Side-chain changes in a minibinder for a Paenibacillus immunity protein

A tryptophan sits in a loop of the target, the Immunity MXAN-0049 protein domain-containing protein from Paenibacillus, in a site that mixes charged and nonpolar side chains. Facing it is a minibinder of 71 residues and three helices. Every structure and binding verdict here is computed, not measured.

Target sequence: MCYILLPAEIYPDRYWFKYSFHDSPDHLNFKKGTVQKDWAKSPKFHLQGEVDLGRLLHFDWFMTDGPDLIGPRLASLIRKYAPRDVQLIDAEVTVNGEPLKGFQVPNITSVINCLDMEESVYVPLLPGVHGSPPHFISVAFRPDALQGHGLVRSNEDISLIVASAEFVEACHAESITGIRFQENL

Starting binder: MKTAEELDMEILEAIEIARKTRKFKKVEELLDELAKVIDELVDENPGDEELHAYLVFYYAVLLNQYEYLKQ

Predicted starting complex, target first:
């Protein structure tokens, strides 16, 4: 059984990070499934308002206007359960005017064909572009869809992140916040 | 016609405003405009498969951010 990783339905606006686009790598580099090498700049994030650090540090997956950002609990869980699937990239994070360590960008580099295209429902993403990739309305998974991986990007839709039951169970056991898992879109 | 960079910055700003106000019309209009700009760039550069793949991927990322906010 595998699950789609989605953002939390209710997300505190004060935990929405801003990405320093002019001072950081192109955020698209972390969303296409390729291992990143030789970057001159660290990805840089900040919160615009002040927050309680104790409460912030109990949050795990952070929404941003750039790449995804995770805290140290989820980073540790990824190292245990999906170490081959994710390149963890140290982020420079500023909160309440102070640098924080332990935050990382999760570049998911495992890209696999995991969707049953006959049973899935989709339309062209950009109908005016020849060979446009699909935009999925609902997904069905192939047998053994993840091929033993814990966390992957769908090759059929690179924006779609799919997690194994073992990874989902580990996230639930640790009460990971900021994301949710479901069997379909 | 706006450049891709100018439109990108407008979309990012509109997404932030939509996140705070729950009003999505401007984001939807800008995404429609971006789709038209992409159609034009593809037509103007018919053999440039790397450019086409980048533009499609870029659009997908912005659409995904918009769809997350709409839920």
């Amino acid at each position: 059984m595998c699950y789609i990783l989605l953002p939390a339905e209710i997300y505190p606006d004060r935990y929405w990070f801003k990405y320093s686009f002019h001072d950081s790598p192109d955020h698209l580099n972390f969303k296409k499934g390729t291992v990143q090498k030789d970057w001159a700049k660290s990805p840089k994030f900040h919160l615009q308002g002040e927050v309680d650090l104790g409460r912030l540090l109990h949050f795990d997956w952070f929404m941003t206007d750039g790449p995804d950002l995770i805290g140290p609990r989820l980073a540790s869980l990824i190292r245990k359960y999906a170490p081959r699937d994710v390149q963890l990239i140290d982020a420079e994070v500023t909160v309440n005017g102070e640098p924080l360590k332990g935050f990382q960008v999760p570049n998911i580099t495992s890209v696999i064909n995991c969707l049953d295209m006959e049973e899935s429902v989709y339309v062209p993403l950009l109908p005016g572009v020849h060979g446009s990739p699909p935009h999925f309305i609902s997904v069905a998974f192939r047998p053994d869809a993840l091929q033993g991986h814990g966390l992957v990007r769908s090759n059929e839709d690179i924006s779609l992140i799919v997690a194994s039951a073992e990874f989902v169970e580990a996230c639930h056991a640790e009460s990971i916040t900021g994301i949710r898992f479901q069997e379909n879109l | 016609m706006k450049t891709a960079e100018e439109l990108d910055m407008e979309i990012l700003e509109a997404i932030e405003i939509a996140r705070k106000t729950r009003k999505f019309k401007k984001v939807e209009e800008l995404l429609d405009e971006l789709a038209k700009v992409i159609d034009e760039l593809v037509d103007e550069n018919p053999g440039d498969e790397e450019l086409h793949a980048y533009l499609v991927f870029y659009y997908a990322v912005l659409l995904n951010q918009y769809e997350y906010l709409k839920q």

Each mutant is made from and compared with the parent, meaning the best design so far. All changes are in the binder.

1. How does binding shift, if at all, with F57L? Prediction: It shifts sharply upward. On helix 3, F57 lies against target L28, K31, K32 and I158, whereas leucine keeps only L28 and K32. Elsewhere, binder Y54 gains a hydrogen bond to target D26, and binder K20 a salt bridge to target D13. The smaller side chain may let the binder settle more closely. F57L is carried forward.

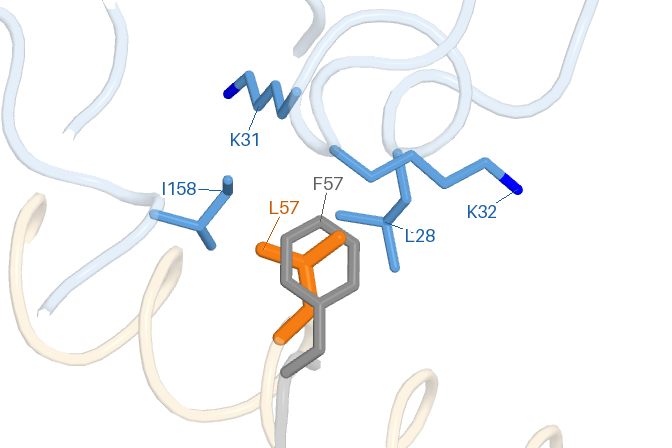
F57L beside target L28, K31, K32 and I158, with the old side chain gray, the new one orange and target residues blue. Dashes in these pictures mark polar contacts in a single prediction; the text follows the consensus of the predictions, so the two can differ.

2. What does R19M do to complex formation? Prediction: Complex formation is strongly disfavoured. R19, on helix 1, pairs with target D13 and rests against the target tryptophan, W16. Methionine still reaches W16 but cannot form the salt bridge, and binder K20 loses its bridge to D13 too. Nonpolar contact alone seems a poor substitute for positive charge here. The parent keeps R19.

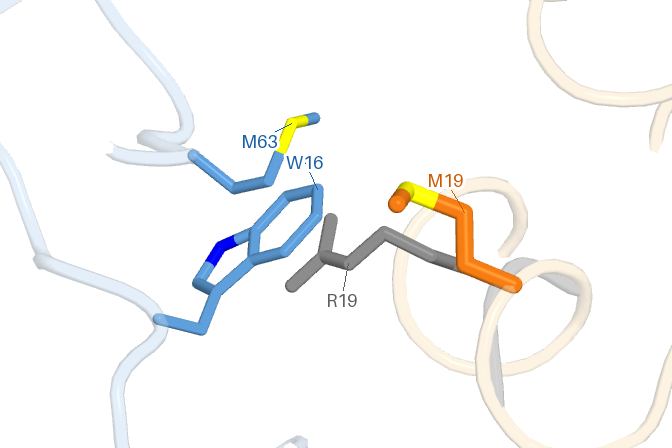
R19M near target W16 and M63, with the old binder laid onto the new pose.

3. Can the L57Y mutant out-bind the parent? Prediction: No, it falls far short. Tyrosine retains target K32 but trades L28 for I158, and the bridge from binder K20 to target D13 disappears. Both aromatic residues at this position reach I158 and fare much worse than leucine, which suggests that a ring is too bulky for the preferred fit. L57 stays.

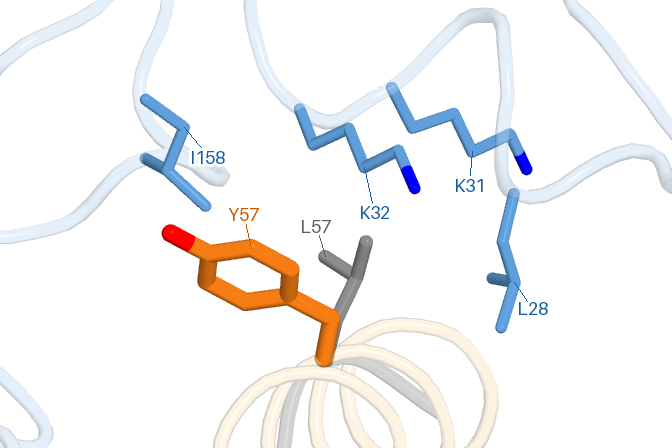
L57Y with target L28, K31, K32 and I158.

4. How would L69F change the interaction with the target? Prediction: It would weaken it greatly. Near the end of helix 3, leucine and phenylalanine both lie against target W16, so the contacts do not explain the loss. One possibility is that the rigid ring fits less comfortably beside the tryptophan. L69 is retained.

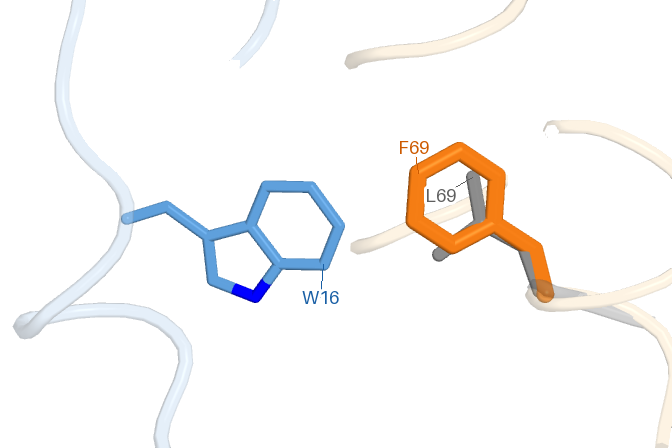
L69F next to target W16.

5. After Q65I+E67T+Q71K, does the binder hold the target more or less avidly? Prediction: Apparently neither; binding looks unchanged. On helix 3, position 65 loses its faint contact with target W16, T64 and D65, and position 67 its hydrogen bond to target H135. The terminal residue, 71, stops grazing target R180, while binder R19 adds packing against target D13. The lost contacts appear dispensable, at least in this combination. The parent stands.

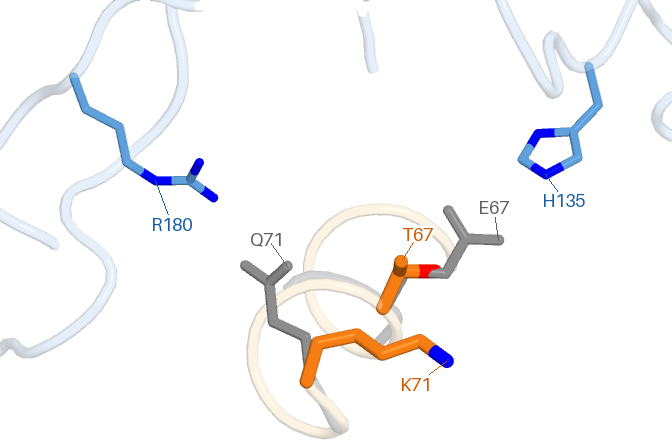
Q71K and E67T with target H135 and R180.

6. Does E67M move binding in either direction? Prediction: It does not shift appreciably. Methionine replaces the hydrogen bond to target H135 with packing against the same ring, and binder L63 loses touch with that histidine. As in mutant 5, the hydrogen bond seems to offer little net advantage. E67 remains.

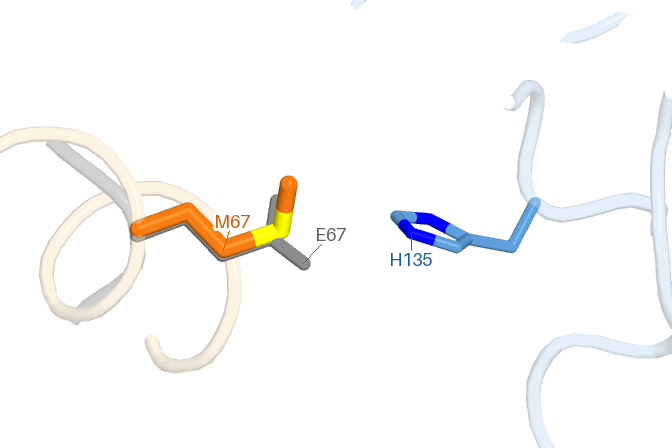
E67M beside target H135.

7. What is the effect of V61D on complex formation? Prediction: It is essentially unaffected. V61, midway along helix 3, touches target L28 and K31. Aspartate keeps both and adds a salt bridge to K31 and a hydrogen bond to target H27. The cost of stripping water from a carboxylate may cancel what these bonds provide. The change is not kept.

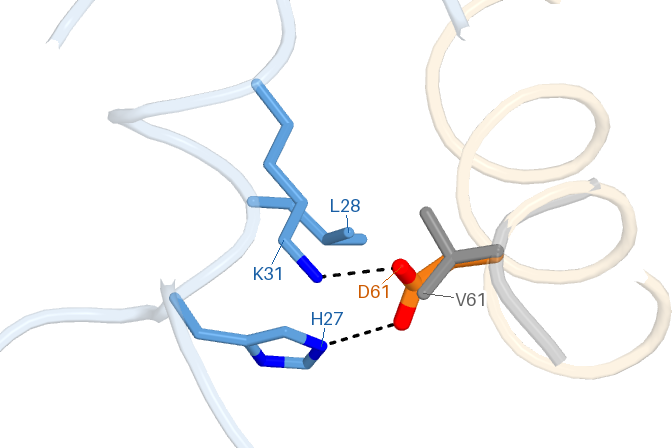
V61D among target H27, L28 and K31.

8. Can K25E+V56F+V61N bind better than the parent? Prediction: Yes, it can. On helix 3, V56 touches only target P133, while phenylalanine spreads across the target loop at L126, V129, G131, S132 and P133. N61 stays against target L28 and hydrogen-bonds to target K31. Position 25, on helix 2, has no lasting target contact before or after. Binder D39, L57 and A60 also pick up target V129, K31 and L125, respectively. Fuller coverage of the loop is a plausible cause, although no change is tested alone. All three pass into the new parent.

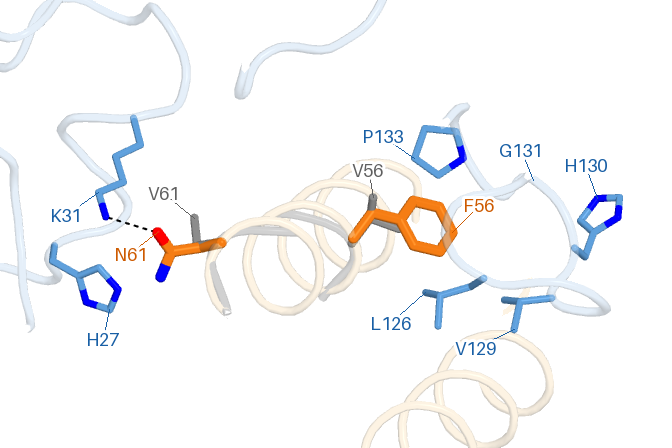
V56F and V61N with target H27, K31, L126, V129, H130, G131 and P133.

9. How would A53G alter the interaction? Prediction: It likely would not change it. Neither residue at this helix 3 position makes a stable contact with the target, and binder L57 slips away from target K31 at no evident cost. Glycine generally makes helices less stable, but no binding penalty shows here. The parent keeps A53.

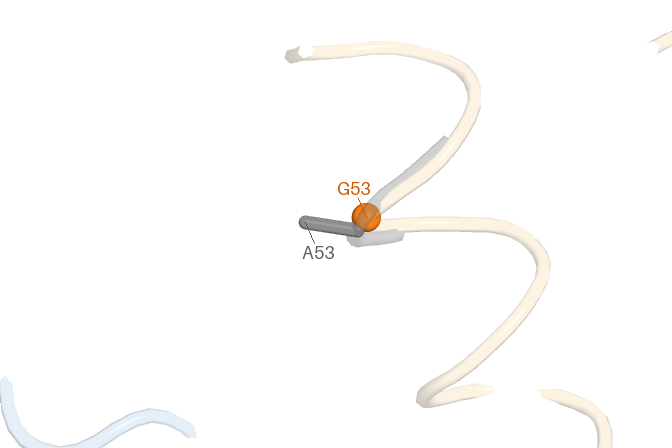
A53G, with no target residue close enough to be drawn.

10. With N61L, is the target bound more or less avidly? Prediction: Neither, it seems. Leucine lies against target L28 and K31 but gives up asparagine's hydrogen bond to K31, and binder L57 also loses that lysine. Together with mutant 7, this suggests that position 61 accepts polar and nonpolar side chains of modest size. N61 stays.

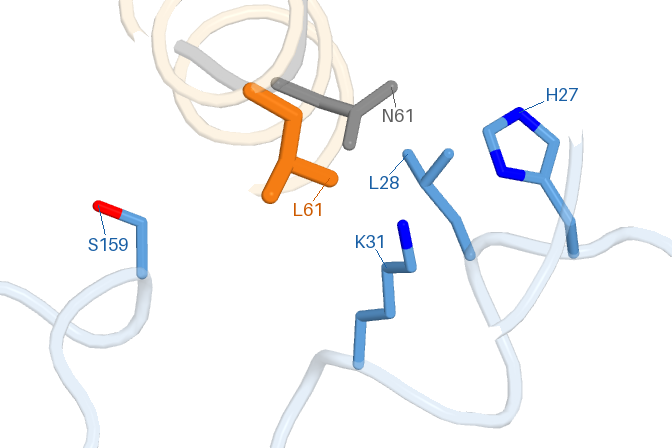
N61L near target H27, L28, K31 and S159.

11. What shift in binding, if any, comes with A60S? Prediction: There is no real shift. Alanine and serine both sit against target L125 from helix 3. The added hydroxyl finds no hydrogen-bond partner on the target, and is presumably small enough to be accommodated. A60 is retained.

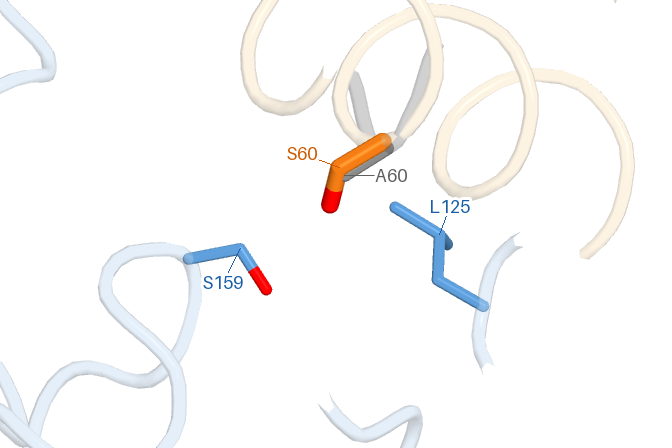
A60S with target L125 and S159.

12. How does complex formation respond to E16D? Prediction: It is left about the same. The shorter acid on helix 1 preserves the salt bridge to target K18, which may be why it is tolerated. Binder R19 now comes near the like charge of K18, and binder K20 loses its bridge to target D13. That bridge alone is therefore unlikely to explain the large losses in mutants 2 and 3. E16 remains.

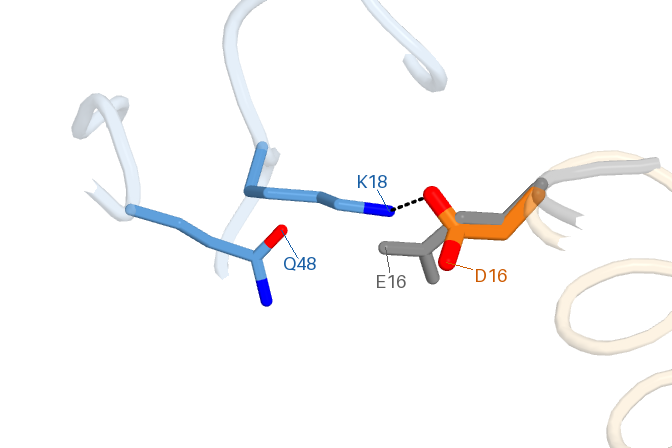
E16D beside target K18 and Q48.

13. Can the F56L+L57E+N61Y mutant out-bind the parent? Prediction: No, it falls short by a wide margin. L56 keeps target L126, V129 and P133 but no longer covers G131 and S132. E57 only brushes target L28 and K32, where leucine packs against these and K31. Y61 leaves target L28, lies against H27 and K31, and hydrogen-bonds to the backbone of target D65. Among other rearrangements, binder Y58 also loses L28. Poorer nonpolar coverage of that leucine and of the loop probably hurts, but the blame cannot be assigned to one change. None is kept.

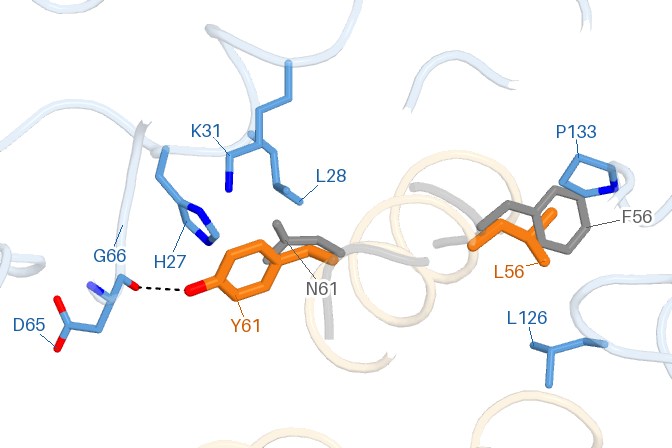
F56L and N61Y with target H27, L28, K31, D65, G66, L126 and P133.

14. What would D39S do to the interaction? Prediction: It would probably leave it as it is. D39, on helix 2, leans on target V129, which the shorter serine scarcely reaches. An acid is not a natural partner for valine, so there may be little to lose. The parent stands.

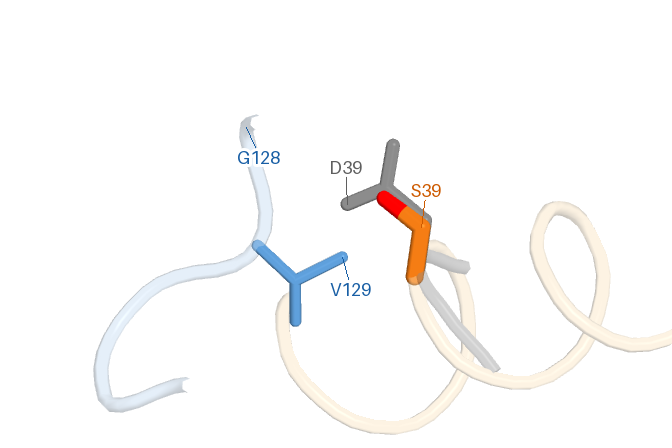
D39S near target G128 and V129.

15. After Y58M, does the binder hold the target more or less avidly? Prediction: More avidly, it seems. Both side chains meet target L28 from helix 3. The new contacts appear on helix 1, where binder D8 hydrogen-bonds to target H27 and binder M9 meets target F21. A slimmer, flexible methionine may preserve the leucine contact while letting that helix approach. Y58M is kept.

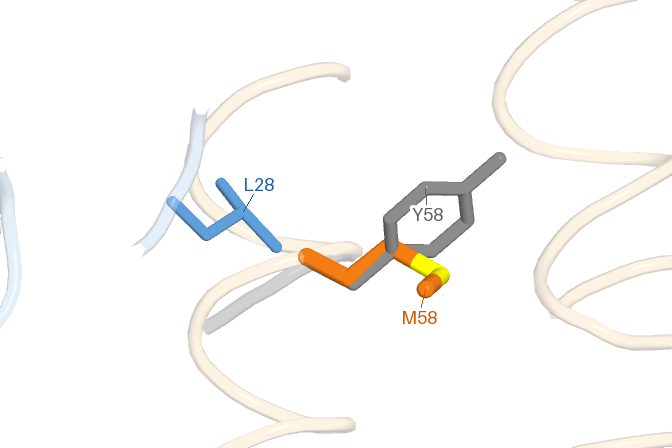
Y58M beside target L28.

The best design overall is mutant 15, which carries K25E+V56F+F57L+Y58M+V61N relative to the start. It is predicted to bind far better than the starting binder, and its interface is modelled with confidence.

Final binder: MKTAEELDMEILEAIEIARKTRKFEKVEELLDELAKVIDELVDENPGDEELHAYLFLMYANLLNQYEYLKQ

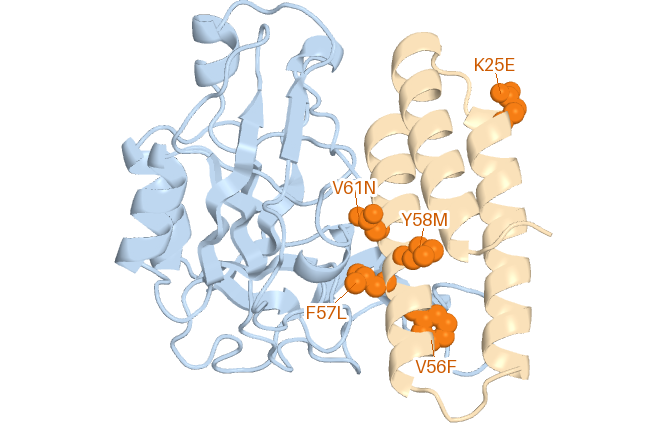
The whole final complex, with the target pale blue, the binder pale orange and side chains that differ from the start as orange spheres.

For this target, the predictions favour a binder whose helix 3 presents well-fitted nonpolar side chains. Around target L28, leucine at 57 and methionine at 58 do better than the aromatic residues tried. Phenylalanine at 56 appears to suit the target loop from L126 to P133, though that evidence comes only from combined changes. Beside target W16, the predictions favour leucine at 69 and arginine at 19, which also pairs with target D13. Either acid at binder position 16 serves opposite target K18.

Binder positions 39, 53, 60, 61 and 67 tolerate the single changes tried, and extra polar bonds at 61 bring no predicted gain by themselves. The predictions argue against rings at 57 or 69, against removing the charge at 19 and, less certainly, against an acid at 57 or other changes that uncover target L28.